Target, a DUF2218 domain-containing protein: MPLSRAEIATPSGERLMSRLCQHWAHKFDVEQSEQQATITFEAGTCLMYAEPERLLVSIETLEEEHLDQLEGVVESHLVRMAKDEPLEIVWEN

Starting antibody Fv: VH: QVQLEQSGAEVKKPGSSVKVSCKASGPTFSDYDISWVRQAPGQGLEWMGRIRPKFGIPNYAQKFQGRVTFTADKSTATSYMELRSLKSEDTAVYYCAREGEVNLILPMDVWGLGTTVTVSS VL: DIVMTQSPLSLPVIPGEPASISCRSSQSNVLGNIDLGFDWYLQKPGQSPQLLIYLVSNRASGVPDRFSGSGSGTDFTLTISRVEAEDVGVYYCLQSWGLRRGTFGGGTKLEIK

Folding the sequences together gives this model.
Amino acid sequence: MPLSRAEIATPSGERLMSRLCQHWAHKFDVEQSEQQATITFEAGTCLMYAEPERLLVSIETLEEEHLDQLEGVVESHLVRMAKDEPLEIVWEN
Amino acid sequence: QVQLEQSGAEVKKPGSSVKVSCKASGPTFSDYDISWVRQAPGQGLEWMGRIRPKFGIPNYAQKFQGRVTFTADKSTATSYMELRSLKSEDTAVYYCAREGEVNLILPMDVWGLGTTVTVSS
Amino acid sequence: DIVMTQSPLSLPVIPGEPASISCRSSQSNVLGNIDLGFDWYLQKPGQSPQLLIYLVSNRASGVPDRFSGSGSGTDFTLTISRVEAEDVGVYYCLQSWGLRRGTFGGGTKLEIK
């Protein structure tokens, strides 16, 4: 299965994770604890783990073309939700 | 009301570079991203990439990666696009556009008038 | 890369009649229409492009309600219920996936018969 991971340096990992989960909770299955969340899309899953100075993100899909789509969508939402904080997101496959 | 003022037309030789400016008038320049779009004569629109002026963080379309540089100067509310190693096929009108924010969607809602760049020997 | 295929390339119309422009994406949208960056732009003769529709179906400020957008998956449509002379120009679709976008369609030239 196609898999992508990002390690995002940020002190705001829990806040960003929570906002992303809230944004999609009405459309997708979201499981969330204080440090971890899973968002289940039809095309794949996004797992997040928040640490004090970073947010770890893993995306897994059934199709490789869907991996690029979910990377782009998750990345752009996090960047916009961070508003006043610069995020640098590098995806590793 | 936001307006985008672009620098004037340029005539360049192959192999040189061009730097086009895009100055925002109105409030909140750094709150919005700026896209660059070009249009060759008689052809369609081609997205080149974007920059977040607040942080100076660019994203480039793959076709232009390595040939284009976006920068921004917050003190003058001006974004810049520099295209290097010019070829005749780079002859086009170059537009800057503001990306609006509506529910995290980034449509290009305000456009500059365009800057004509002609590359000829 | 996303390839956007627009049709028709040229669309001659009689004023007062409806018009429809299609755009097909090479990749399906994994999130449906909720967060799909799908826009329609109009470039009138001698002018810069202007935003008509965003998020598949939302009209931009000042755009008449005779313009509507629809679609899902890979197939999207711009509809003009009653074409007016001021609607002439080239229409472009654009799809994006966050910050890693955007590919314009090839354009559809709407002109009066």

The site spanned the helical residues around H23–K27 and E65–M81, a strand at F41 and a loop through D84–P86. VL initially lay against W24, F28, Q69 and V73, while VH surrounded R80 and reached the loop. Binder residues are marked VH or VL and numbered sequentially along each chain; unmarked residues belong to the target.

All structures and binding outcomes were computed, and none was checked by measurement. Each trial was compared with the template, the best design up to that point.

## Trial 1

VH F55L + VH I57P + VL D35E + VL W97F made the binder a worse one in the prediction. In the template, VH F55 had rested on D84–P86, VL W97 on Q69, and VL D35 had hydrogen-bonded to H23 and W24. The variant could not be placed reliably, so no single cause could be traced, and it was dropped.

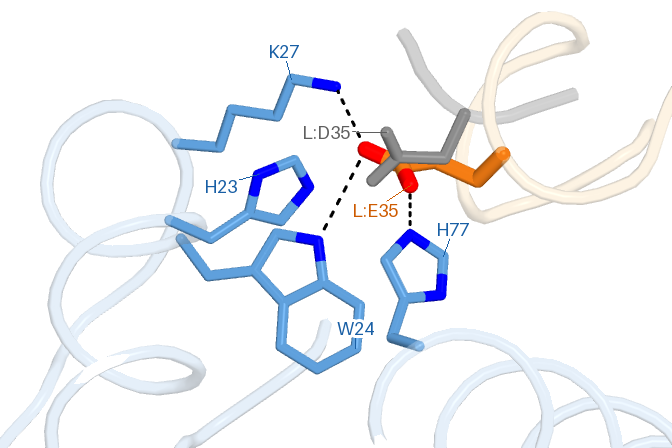
VL D35E near H23, W24, K27 and H77, with the old side chain gray, the new one orange and target residues blue. In every panel, a dashed line is a polar contact in that particular model; the discussion ignores those that don't recur across predictions.

## Trial 2

VL S28R + VL L31D + VL G32P improved predicted binding. VL R28 kept the backbone hydrogen bond to Q69 and added one to H66. VL L31 had packed against W24, F28, F41 and V73; the aspartate retained only F28 and sat near the like-charged E42, an unpromising exchange in itself. VL P32 made no lasting contact but may have stiffened CDR-L1, where VL N33 now engaged K27 and F28. This became the template.

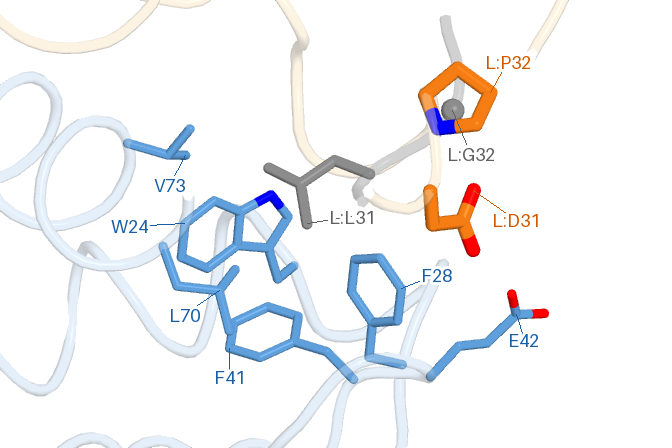
VL L31D and VL G32P with W24, F28, F41, E42, L70 and V73.

## Trial 3

Computed binding after VH G100S + VL L99A was improved. VL L99 had lain against E75, S76 and V79, whereas the alanine made a backbone hydrogen bond to S76, perhaps by letting CDR-L3 settle closer. VH S100 stayed off the target. Elsewhere, VL V30 gained a main-chain hydrogen bond with A43, and VL D31 packed against F41 and E42. Both changes were kept.

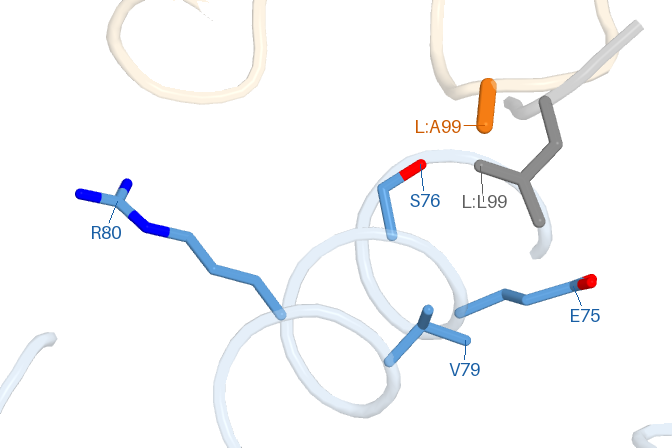
VL L99A with E75, S76, V79 and R80.

## Trial 4

VH I105V + VL V56L + VL W97F was predicted to reduce affinity sharply. Only VL position 97 touched the target. The tryptophan had bonded to D68 and, through its backbone, to V73; phenylalanine, which lacks the indole NH, merely packed on Q69. The VL V30 bond to A43 also disappeared. These losses may have contributed, and the template stood.

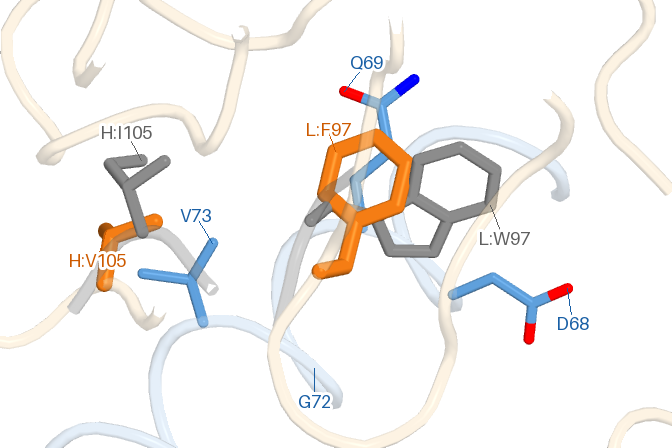
VL W97F and VH I105V with D68, Q69, G72 and V73.

## Trial 5

With VH L104Y + VH P107I + VL L36N + VL W97F, the modelled interaction was reinforced. VH Y104 extended the leucine's packing on H77 and R80 to H23 and M81, and made a backbone hydrogen bond to S76. VH I107 and VL N36 had no steady contacts, the latter giving up Q69. VL F97 lost the same bonds as in trial 4, so that loss was evidently tolerable in this company. All four changes were carried forward.

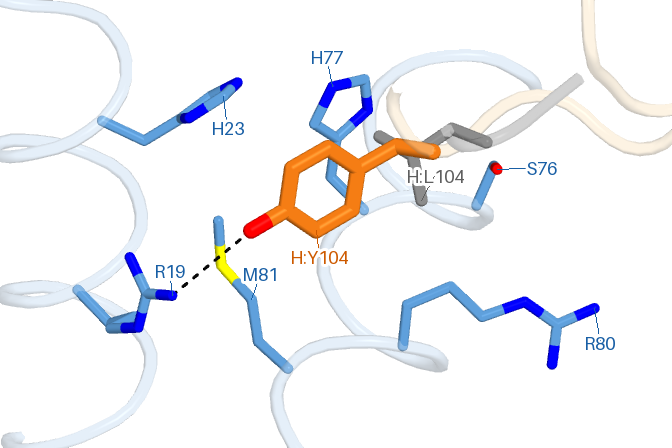
VH L104Y with R19, H23, S76, H77, R80 and M81.

## Trial 6

Given VH K54Y + VL N33W + VL F97H, the binder was expected to bind far worse. The changes removed the VH K54 salt bridge to D84, put a bulky ring where VL N33 met K27 and F28, and made the ring beside Q69 more polar. No dependable structure emerged to separate these effects, and the variant was discarded.

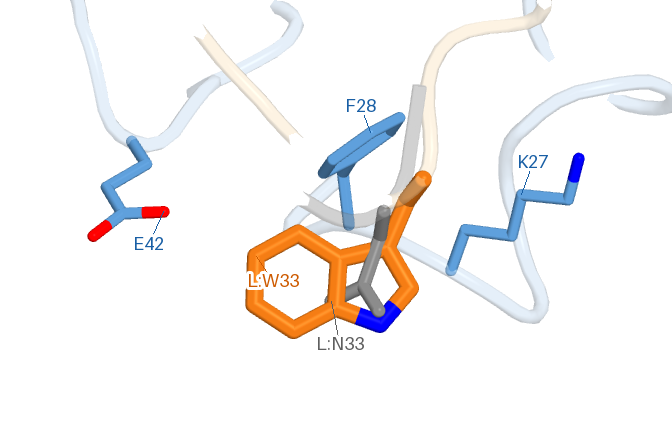
VL N33W with K27, F28 and E42.

## Trial 7

VH E99D + VL G102S made the design a better predicted binder. Neither position held a contact before or after, so any effect was presumably indirect, perhaps through the shape of the CDR3 loops. VL R100 gained packing on E75 and a hydrogen bond to the I89 backbone. The pair entered the template.

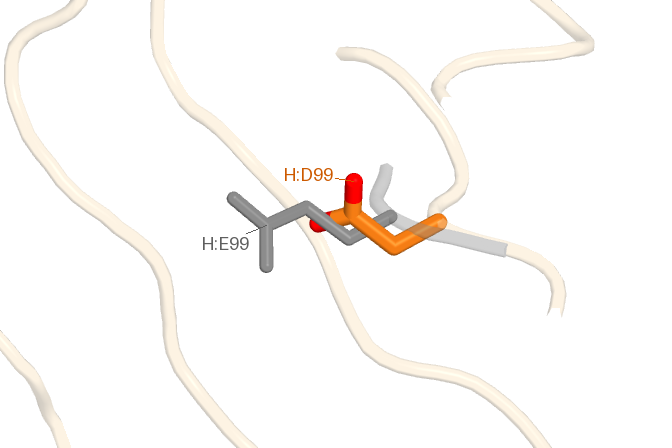
VH E99D, with no target residue near enough to draw.

## Trial 8

VL V56L + VL A60F had essentially no effect on predicted binding. Both CDR-L2 positions remained off the target. VL D35 gained hydrogen bonds to H23 and W24 while VH F55 lost touch with E85, for no net benefit. The template was unchanged.

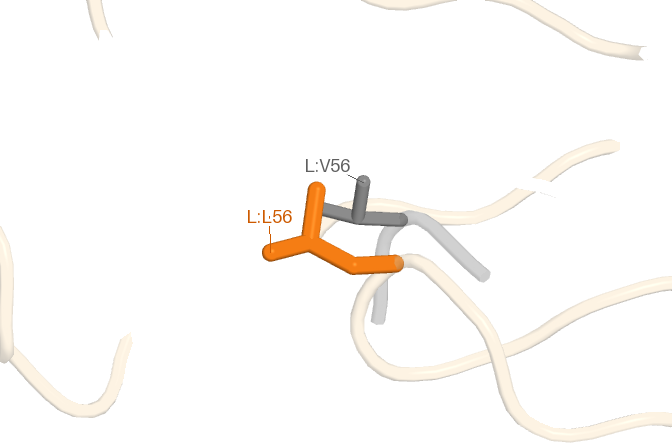
VL V56L, with no target residue near enough to draw.

## Trial 9

Modelled binding after VH R52I + VH F55R was greatly reduced. VH R52 had packed on V79, and isoleucine made no lasting contact; relieving the like-charge approach to R80 did not rescue the pair. VH R55 kept P86 and bonded to the L87 backbone but left D84 and E85, despite their opposite charge. That loop may suit a flat ring better than a flexible cation. Neither change was kept.

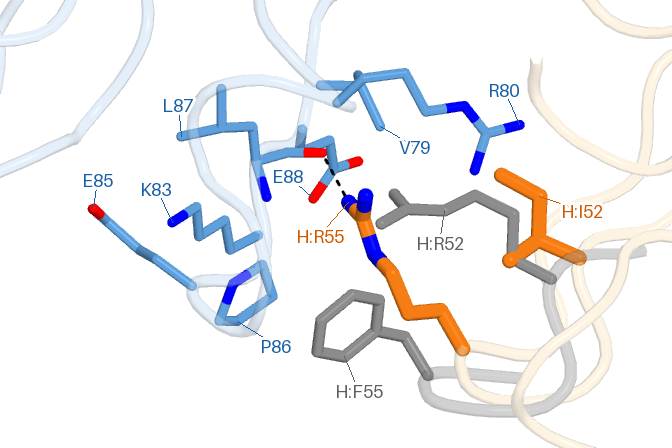
VH F55R and VH R52I with V79, R80, K83 and E85–E88.

## Trial 10

VH Y104L + VL A60F came out about affinity-neutral in the prediction. The restored leucine covered H23, H77, R80 and M81 just as tyrosine had, and VL F60 stayed off the target. This suggested that the patch needed hydrophobic bulk rather than an aromatic ring, and cast doubt on tyrosine as the source of the trial 5 gain. The template stayed as it was.

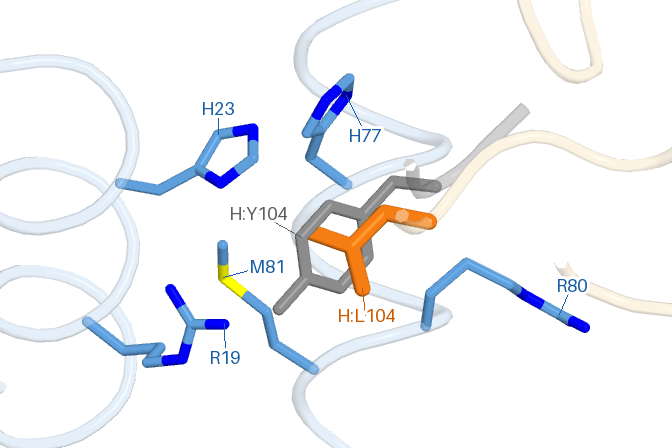
VH Y104L with R19, H23, H77, R80 and M81.

## Trial 11

Under VH N103T + VH L106W + VL R28K + VL R100H, the computed interaction was badly undermined. VH T103 gained a backbone hydrogen bond to R80, but VH W106 packed on S76 instead of R80, and the VH D33–R80 salt bridge broke. VL K28 lost the arginine's links to E42 and H66. VL H100, shorter and mostly uncharged, traded the E75 salt bridge for a hydrogen bond and no longer reached I89. With losses on both chains, no one change could be blamed, and all were dropped.

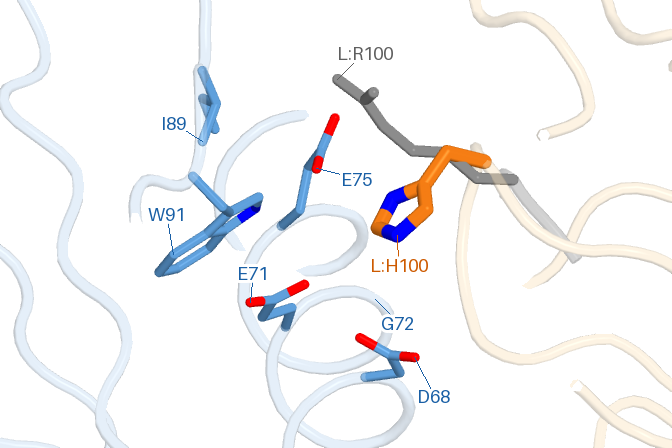
VL R100H with D68, E71, G72, E75, I89 and W91.

## Trial 12

Carrying VH K54R + VH Y104T + VH L106Y + VL R101Q, the binder was predicted to bind far worse. VH R54 preserved the D84 salt bridge, while VL Q101 only grazed D68, where arginine had packed. The small, polar VH T104 hydrogen-bonded to H77 but uncovered H23 and M81. VH Y106 left R80, and the VH D33 salt bridge broke again, suggesting that large rings at VH position 106 disturbed the packing around R80. The template was retained.

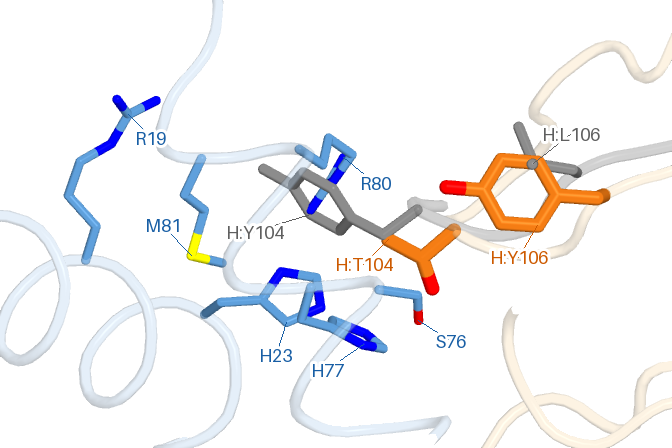
VH Y104T and VH L106Y with R19, H23, S76, H77, R80 and M81.

## Trial 13

VH K54N + VH F55Y + VH E101K + VL A99N made the design a much poorer binder in the model. VH N54 lost D84, and VH Y55 held only P86. VH E101 had packed on R80; lysine barely reached it, plausibly through charge repulsion, and the VH D33 salt bridge was lost too. New bonds to E75 from VL N99 and VH R52 did not compensate, and the variant was set aside.

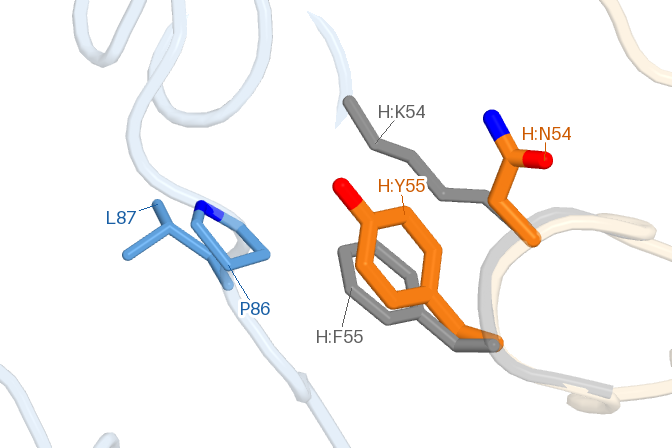
VH F55Y and VH K54N with P86 and L87, the old binder overlaid on the new pose.

## Trial 14

VH Y104L + VL V56L + VL A60F + VL R101Y improved predicted binding. VH L104 matched the tyrosine's contacts, the CDR-L2 residues stayed clear, and VL Y101 gave up the arginine's packing on D68. VL V30 regained L70, and VL D35 bonded to H23 and W24, as it had in the neutral trials 8 and 10. VL R101Y was the only change absent from those trials, but it was not tested alone, and its contacts did not explain the gain. This became the template.

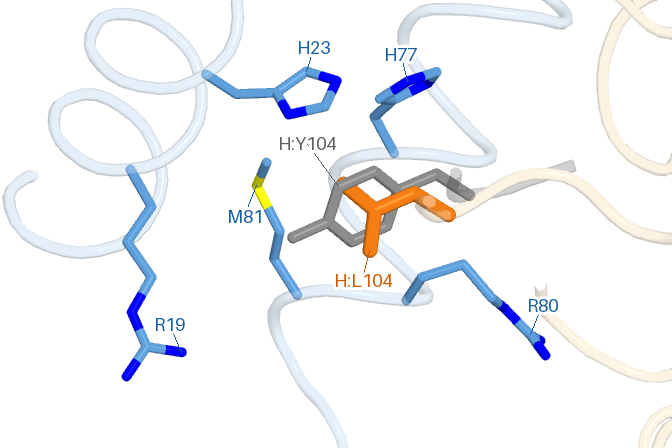
VH Y104L with R19, H23, H77, R80 and M81.

## Trial 15

Predicted binding after VH I57L + VL P32K + VL N33F + VL G98S was much reduced. VH L57 lost E88, and VL K32 lost the proline's packing on E42 without forming a salt bridge. VL F33 kept the asparagine's contacts, and VL S98 added a main-chain bond with V73. CDR-L1 lost its holds on H66, A43 and F41, consistent with the proline having organized that loop. Nothing was carried forward.

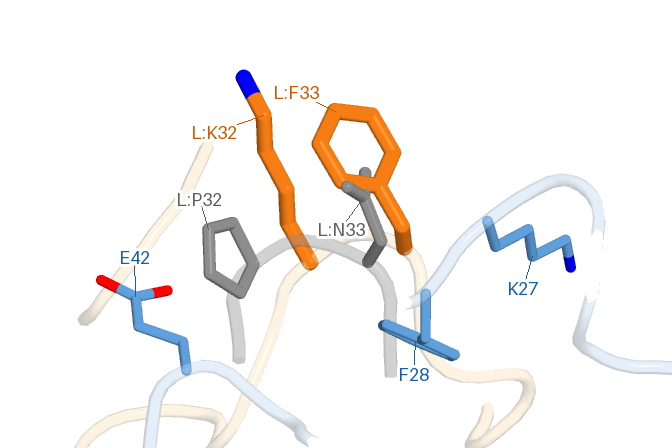
VL N33F and VL P32K with K27, F28 and E42.

## Trial 16

VH F55D + VL N29S was computed to be strongly affinity-reducing. VL position 29 only brushed H66 and Q69 either way. VH D55 replaced the ring on D84–P86 with a carboxylate that hardly touched P86 and was probably repelled by the acidic loop, making it the likelier cause. VH L104 also lost R80. The template stood.

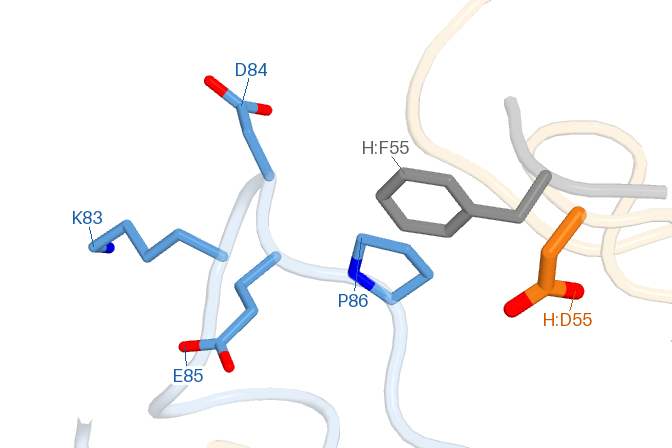
VH F55D with K83, D84, E85 and P86.

## The best design and what the target wants

The trial 14 design was the best overall, with a confidently modelled interface and far better predicted binding than the start.

Its sequence: VH: QVQLEQSGAEVKKPGSSVKVSCKASGPTFSDYDISWVRQAPGQGLEWMGRIRPKFGIPNYAQKFQGRVTFTADKSTATSYMELRSLKSEDTAVYYCARDSEVNLILIMDVWGLGTTVTVSS VL: DIVMTQSPLSLPVIPGEPASISCRSSQRNVDPNIDNGFDWYLQKPGQSPQLLIYLLSNRFSGVPDRFSGSGSGTDFTLTISRVEAEDVGVYYCLQSFGARYSTFGGGTKLEIK

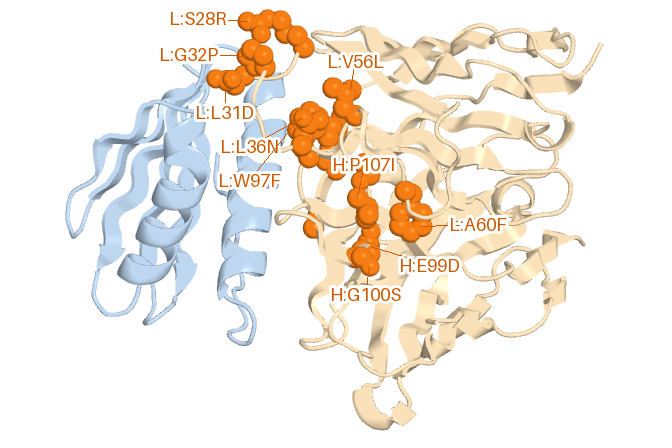
The final complex, with the target pale blue, the binder pale orange and side chains differing from the start as orange spheres.

The predictions favored enclosing R80 with acidic VH D33 and VH E101 and a leucine at VH position 106, with leucine or tyrosine at VH position 104 covering H23, H77 and M81. On the D84–P86 loop, they favored a cation at VH position 54 and phenylalanine at VH position 55. Every variant that replaced that phenylalanine or broke the VH D33 salt bridge fared worse, though always with several changes at once.

In VL, the predictions favored arginine at position 100 for E75 and the I89 backbone, and a small residue at position 99. They also favored a CDR-L1 containing VL R28, VL D31 and VL P32, with its backbone bonded to K27, A43, H66 and Q69 and with VL D35 accepting hydrogen bonds from H23, W24 and H77.

The choices to avoid, on the same computed evidence, were large rings at VH position 106, a small polar residue at VH position 104, a positive charge at VH position 101, either charge at VH position 55, and loss of the CDR-L1 proline.